# Mutating a minibinder against the carboxysome shell protein CsoS1D

This site on the circularly permuted BMC domain of CsoS1D, from Prochlorococcus marinus subsp. pastoris, posed a mixed chemical problem. Nonpolar side chains on strands and helices lay among charged groups, and a 94-residue minibinder had to cover them without burying unpaired charges. Every structure and binding effect described here was computed, not measured.

Target sequence: ELRTYVFLDSLQPQLAAYMGTVSRGFLPIPGDSCLWMEVSPGMAVHRVTDIALKASNVRLGQMIVERAFGSLALYHKDQSTVLHSGDVVLDAIGSEVRKRTKP

Starting binder: GPAWDNPLPPVTKAADGDDAAAWRRFQLRARFDGNNINFYSADGSIVRAVLDPRTGRTRIERIRLAPDADADDAADLRRNVRNALKMFRWFMFQ

In silico complex, binder last:
């Protein structure tokens, strides 16, 4: 289930620096486009990451796996490249989008 | 600031099919404006959040809902922004 989908059109230098201090993968560059996604259960993030990396030349910055959820950050200088990986992920798990919260 | 009044284009991949409204509420774009973060949902709603860079604490300061959003849409949007802010805080304070 996809819980969160946030696209950043251009990383501010301060944010890129912060993300670089915690990244286990590629270091982000100021001005890169970034896509953050959070999925449930946490182990599903491995599948989502594999799909995203195969879909385009995005760079994996960080992948976090918790018991209840997992999250990842993807970078690329081109917005269309990041958004394409996001679109392929959404197609693969589109029926798994988080439902409306109860009233 | 200029980011508040100049929203990003929405991410539109999930506009097709039965879950289009859910996709509009879940697909967020974000832009920093100093210590503020403006979130733009695909349905046209805008949320301004404030991030304290020293503590990592965040709060939602302002919401401007899309014209066709109802109370359930607003609740979903607020939750989605809070989730995004938790991820942001996690990355910044690892």
């Amino acid at each position: 289930e996809l819980r969160t989908y946030v696209f950043l059109d251009s990383l501010q230098p301060q944010l890129a620096a912060y993300m670089g201090t915690v990244s286990r993968g590629f270091l982000p560059i100021p001005g890169d486009s970034c896509l953050w996604m959070e999925v449930s259960p946490g182990m599903a993030v491995h599948r989502v990451t594999d799909i995203a990396l195969k879909a385009s030349n995005v760079r994996l910055g960080q992948m976090i796996v918790e018991r209840a959820f997992g999250s990842l950050a993807l970078y690329h200088k081109d917005q269309s490249t990041v958004l394409h990986s996001g679109d392929v992920v959404l197609d693969a798990i589109g029926s798994e989008v988080r439902k409306r919260t109860k009233p | 600031g200029p980011a508040w009044d100049n929203p990003l284009p929405p991410v539109t991949k999930a506009a097709d099919g039965d879950d289009a409204a859910a996709w509009r509420r879940f697909q967020l774009r974000a832009r920093f404006d100093g210590n503020n973060i403006n979130f733009y949902s695909a349905d046209g709603s805008i949320v301004r959040a404030v991030l304290d860079p020293r503590t990592g604490r965040t709060r939602i300061e302002r919401i401007r809902l899309a014209p066709d959003a109802d109370a359930d849409d607003a609740a979903d949007l607020r939750r989605n922004v809070r989730n995004a802010l938790k991820m942001f805080r996690w990355f910044m304070f690892q």

## Round 1: M92L

Binder M92, in helix 2, rested against target L15 and Y18. The predicted effect of M92L on binding was essentially nil, and the starting design remained the running best. Leucine kept both partners, reached target W36 and made a backbone hydrogen bond to Y18, suggesting that it was an adequate nonpolar substitute.

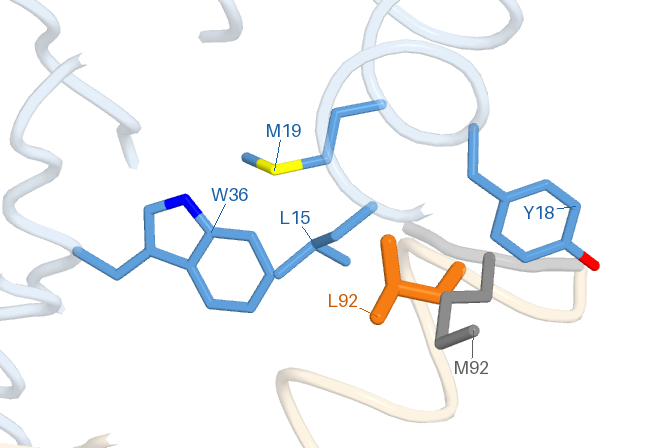
M92L beside target L15, Y18, M19 and W36, with the old side chain gray, the new one orange and target residues blue. Here and below, any dashes link polar atoms that lie close in one sampled model; the description keeps to bonds found in a majority of the models.

## Round 2: A30I

In strand 1, binder A30 shared a backbone hydrogen bond with target F7. A30I decreased predicted affinity and was dropped. No reliable pose emerged, so crowding of the paired strands by the branched side chain was only a possibility.

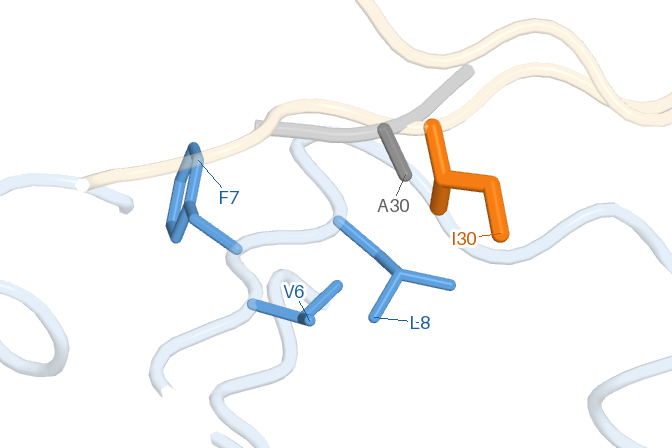
A30I with target V6, F7 and L8.

## Round 3: L8S

Binder L8 lay in a loop against target D9. The computed verdict on L8S was a probable loss of affinity, so leucine stayed. The mutant could not be placed with confidence, though small, polar serine may have offered too little packing surface.

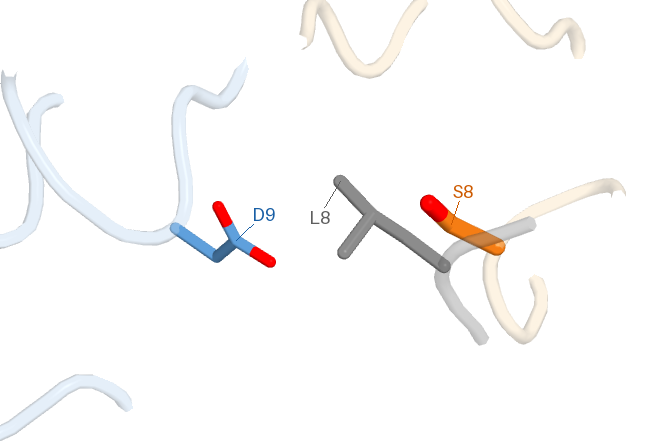
L8S with target D9.

## Round 4: Q94F

The binder's terminal Q94 only grazed target Q62 and I64. The modelled effect of Q94F on binding was about neutral, and it was not kept. Phenylalanine made a backbone hydrogen bond to target Y18, perhaps offset by packing lost elsewhere at target L15, Y18 and I64.

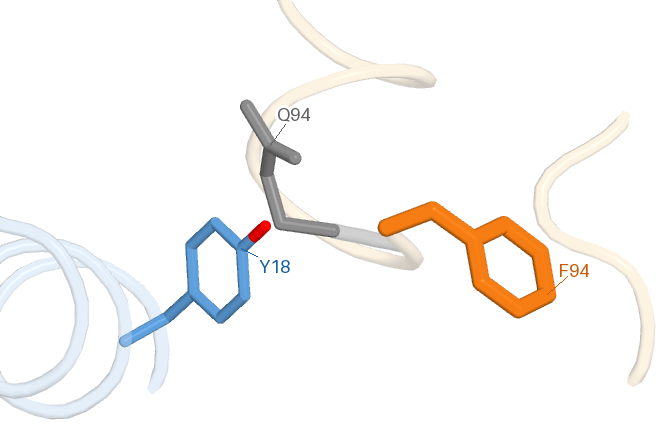
Q94F near target Y18, with the old binder laid onto the new pose.

## Round 5: T12P+W90R+F93M

Binder W90, in helix 2, touched target I64, while loop residue T12 and helical F93 had no steady partners. T12P+W90R+F93M increased predicted affinity and became the running best. R90 formed a salt bridge with target E38, and P12 and M93 made no steady contact. Charge pairing was a plausible cause, but no mutation was tested alone.

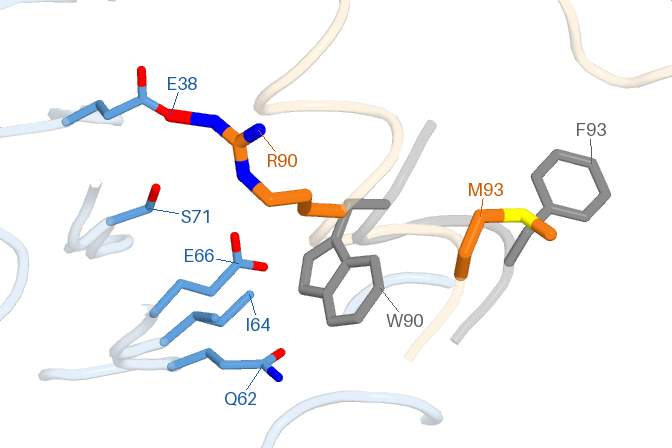
W90R and F93M with target E38, Q62, I64, E66 and S71.

## Round 6: Q27M

Just before strand 1, binder Q27 leaned on target Y5 and L90. Q27M came out as a predicted gain in affinity and was carried forward. Methionine kept the Y5 contact, and a nonpolar side chain probably suited that aromatic ring better than an amide did.

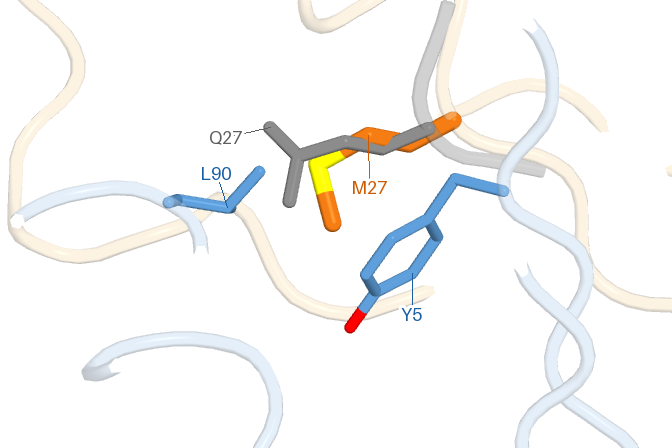
Q27M with target Y5 and L90.

## Round 7: M27V+R29L+M92K

Binder M27 touched target Y5, R29 in strand 1 formed a salt bridge with target D9, and M92 met target Y18. The predicted effect of M27V+R29L+M92K on binding was negligible, leaving the running best unchanged. V27 and K92 kept their packing partners, while L29 lay against target F7, L8 and D9. New packing may have balanced the loss of the salt bridge and of the backbone hydrogen bond to Y18.

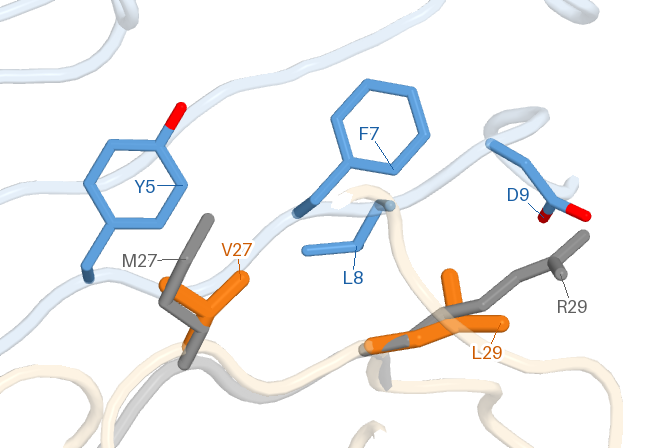
R29L and M27V with target Y5, F7, L8 and D9.

## Round 8: F32I+M87F+F91L

Binder F32, in strand 1, covered target L8, L15 and W36. From helix 2, M87 and F91 also met W36, with M87 reaching toward target T4 and E38, and F91 toward target M19, I64 and A73. F32I+M87F+F91L sharply decreased predicted affinity and was discarded.

The pose shifted, leaving I32 on target L8 and Q12, F87 on target W36 and S71, and L91 on W36 alone. All three remained nonpolar, so shape probably mattered, although the loss could not be assigned to one mutation.

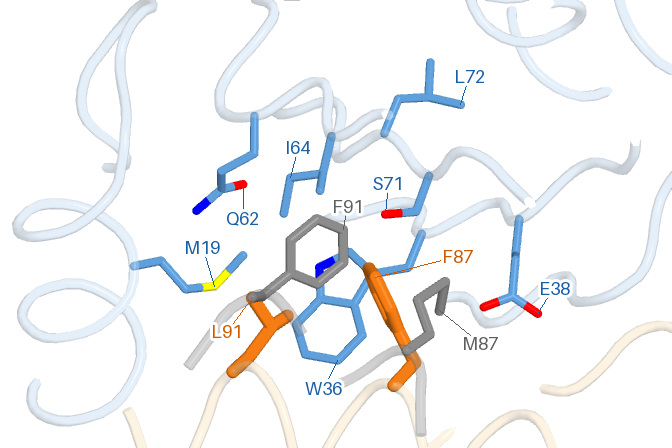
F91L and M87F with target M19, W36, E38, Q62, I64, S71 and L72.

## Round 9: D19T

Binder D19, in helix 1, had no lasting contact with the target. The computed verdict on D19T was a probable loss of affinity, and the running best stood. Threonine found no partner either. Contacts changed elsewhere, including a lost hydrogen bond to target Q12, but nothing local explained the result.

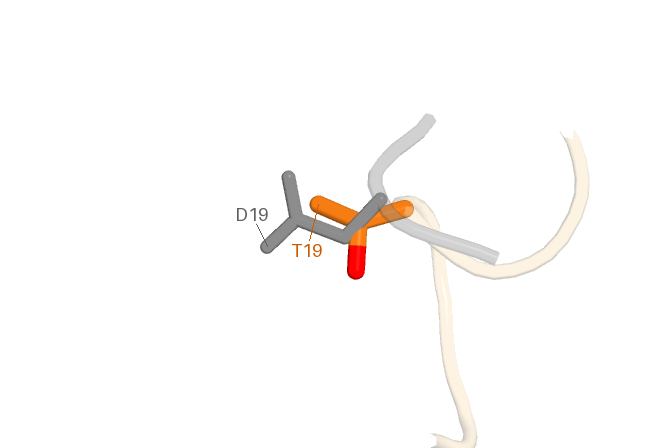
D19T, with no target residue close enough to draw.

## Round 10: W23A

Binder W23, in helix 1, sat against target L2, L90 and V97. The predicted effect of W23A on binding was unfavorable, so tryptophan stayed. Alanine held no steady contact, and nearby binder F26 lost packing too. A methyl group was probably too small to cover this nonpolar patch.

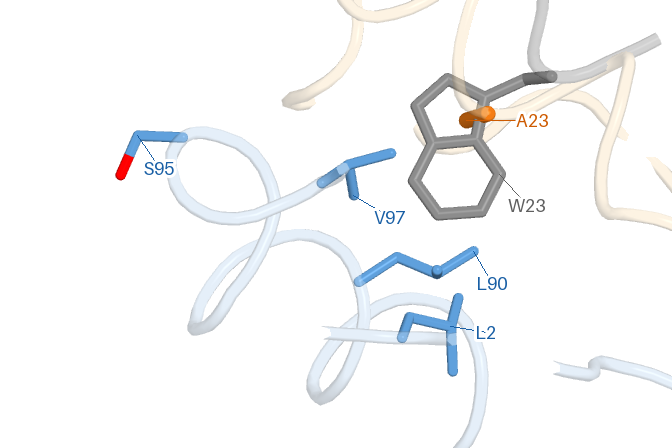
W23A with target L2, L90, S95 and V97.

## Round 11: L28W

In strand 1, binder L28 paired its backbone with target Y5 and F7 and packed against V6. L28W greatly decreased modelled affinity and was rejected. Of those contacts, only the F7 hydrogen bond survived, suggesting that the bulky indole disrupted the strand pairing.

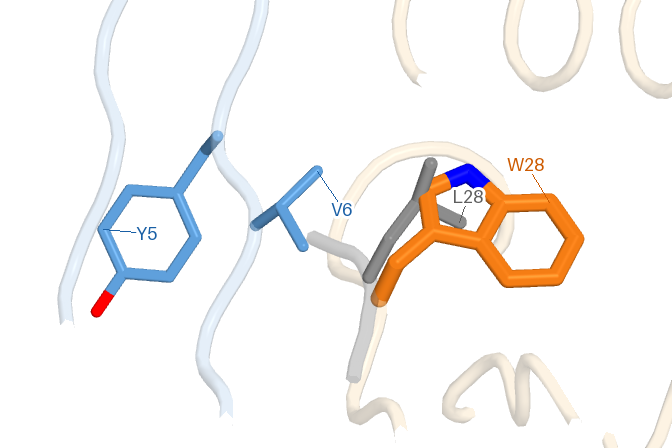
L28W with target Y5 and V6.

## Round 12: D16V+D19T+F26L

Binder F26, in helix 1, touched target L2, R3, T4, Y5 and V97, while binder D16 and D19 had no steady partners. D16V+D19T+F26L came out as a predicted gain in affinity and became the running best. L26 touched only target L2, T19 brushed target K99, and V16 stayed free in its loop. These sparser contacts did not explain the gain. D19T had been unfavorable alone, so its companions may have outweighed or altered its effect.

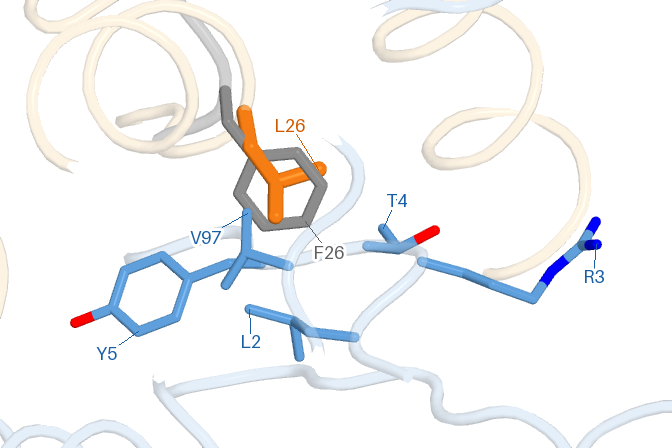
F26L with target L2, R3, T4, Y5 and V97.

## Round 13: P53L

Binder P53 occupied a loop without a steady target partner. The predicted effect of P53L on binding was favorable, and it joined the running best. Leucine reached target Y18, probably extending the nonpolar interface over that ring.

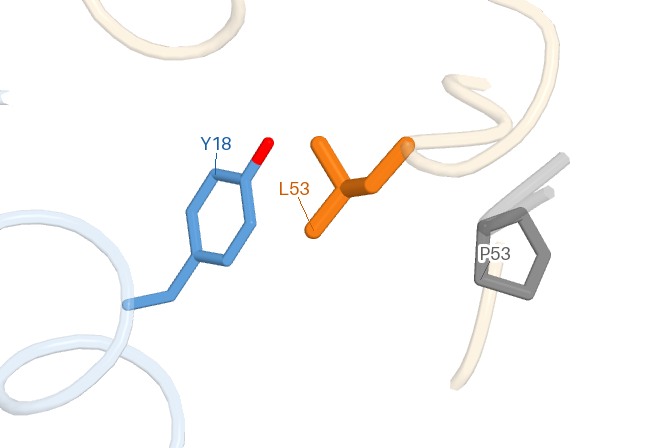
P53L near target Y18, with the old binder laid onto the new pose.

## Round 14: W23A+D70T+A75R

Binder W23 now rested on target L90, G94 and V97, and loop residue D70 formed a salt bridge with target R100. Binder A75, in helix 2, had no steady partner. W23A+D70T+A75R decreased predicted affinity and was dropped. In a shifted pose, A23 kept only target L90, and neither T70 nor R75 held a contact. The loss was consistent with W23A alone, so the cost of breaking the salt bridge remained unknown.

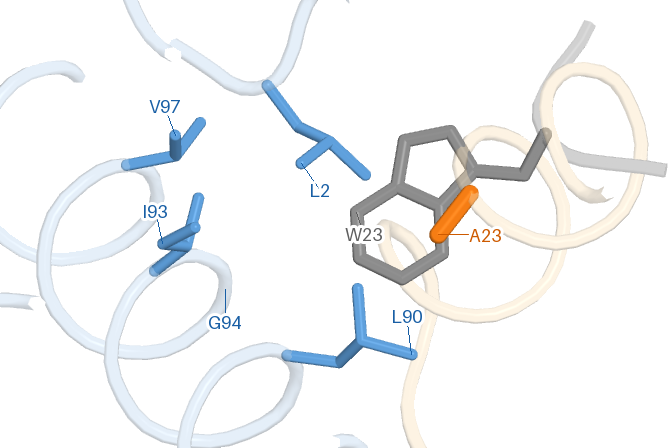
W23A with target L2, L90, I93, G94 and V97.

## Round 15: W4F

Binder W4, in the opening loop, lay against target D9. The computed verdict on W4F was probably no real difference in affinity, and it was not adopted. Phenylalanine met target F7 and Q79 instead, apparently a comparable place for an aromatic ring.

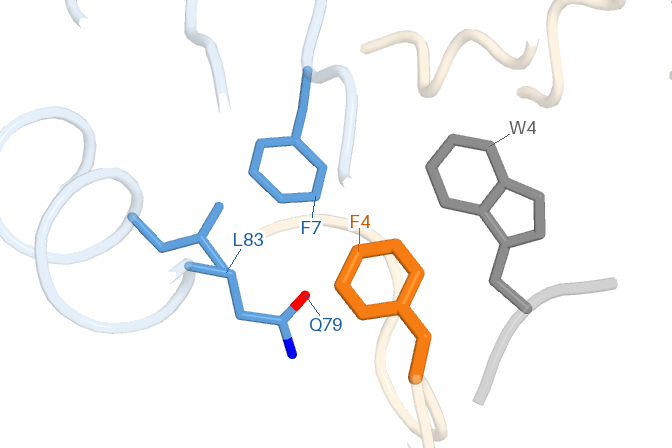
W4F with target F7, Q79 and L83, with the old binder laid onto the new pose.

## The resulting design

The overall best carried T12P+D16V+D19T+F26L+Q27M+P53L+W90R+F93M. Its predicted binding was far better than that of the starting design, with moderate confidence in the modelled interface.

Final binder: GPAWDNPLPPVPKAAVGDTAAAWRRLMLRARFDGNNINFYSADGSIVRAVLDLRTGRTRIERIRLAPDADADDAADLRRNVRNALKMFRRFMMQ

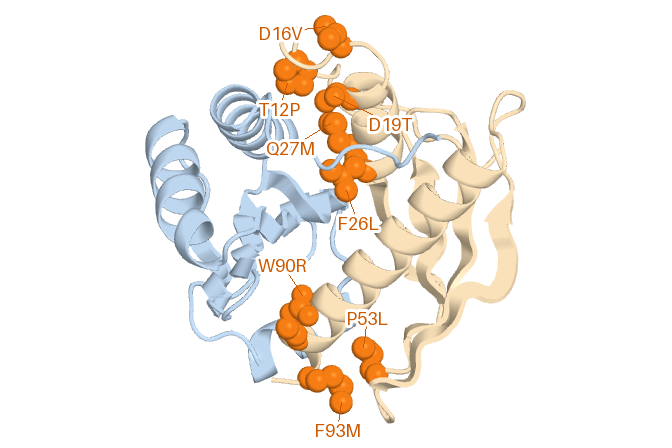
The whole final complex, with the target pale blue, the binder pale orange and side chains that differ from the start as orange spheres.

## What the predictions favored

The predictions favored a binder strand paired with target Y5 and F7, keeping leucine at binder position 28 and alanine at 30. Around it, they favored nonpolar packing: a large ring at 23 against target L90 and V97, methionine at 27 against target Y5, and leucine at 53 against target Y18.

Binder F32, M87 and F91 covered the region around target W36, while binder R90 and D70 paired with target E38 and R100, respectively. Support for these five came only from combined mutations. Binder positions 4, 92 and 94 tolerated the substitutions tried.

The changes to avoid were extra bulk at binder positions 28 or 30, small side chains at 8 or 23, and reshaping 32, 87 and 91 together.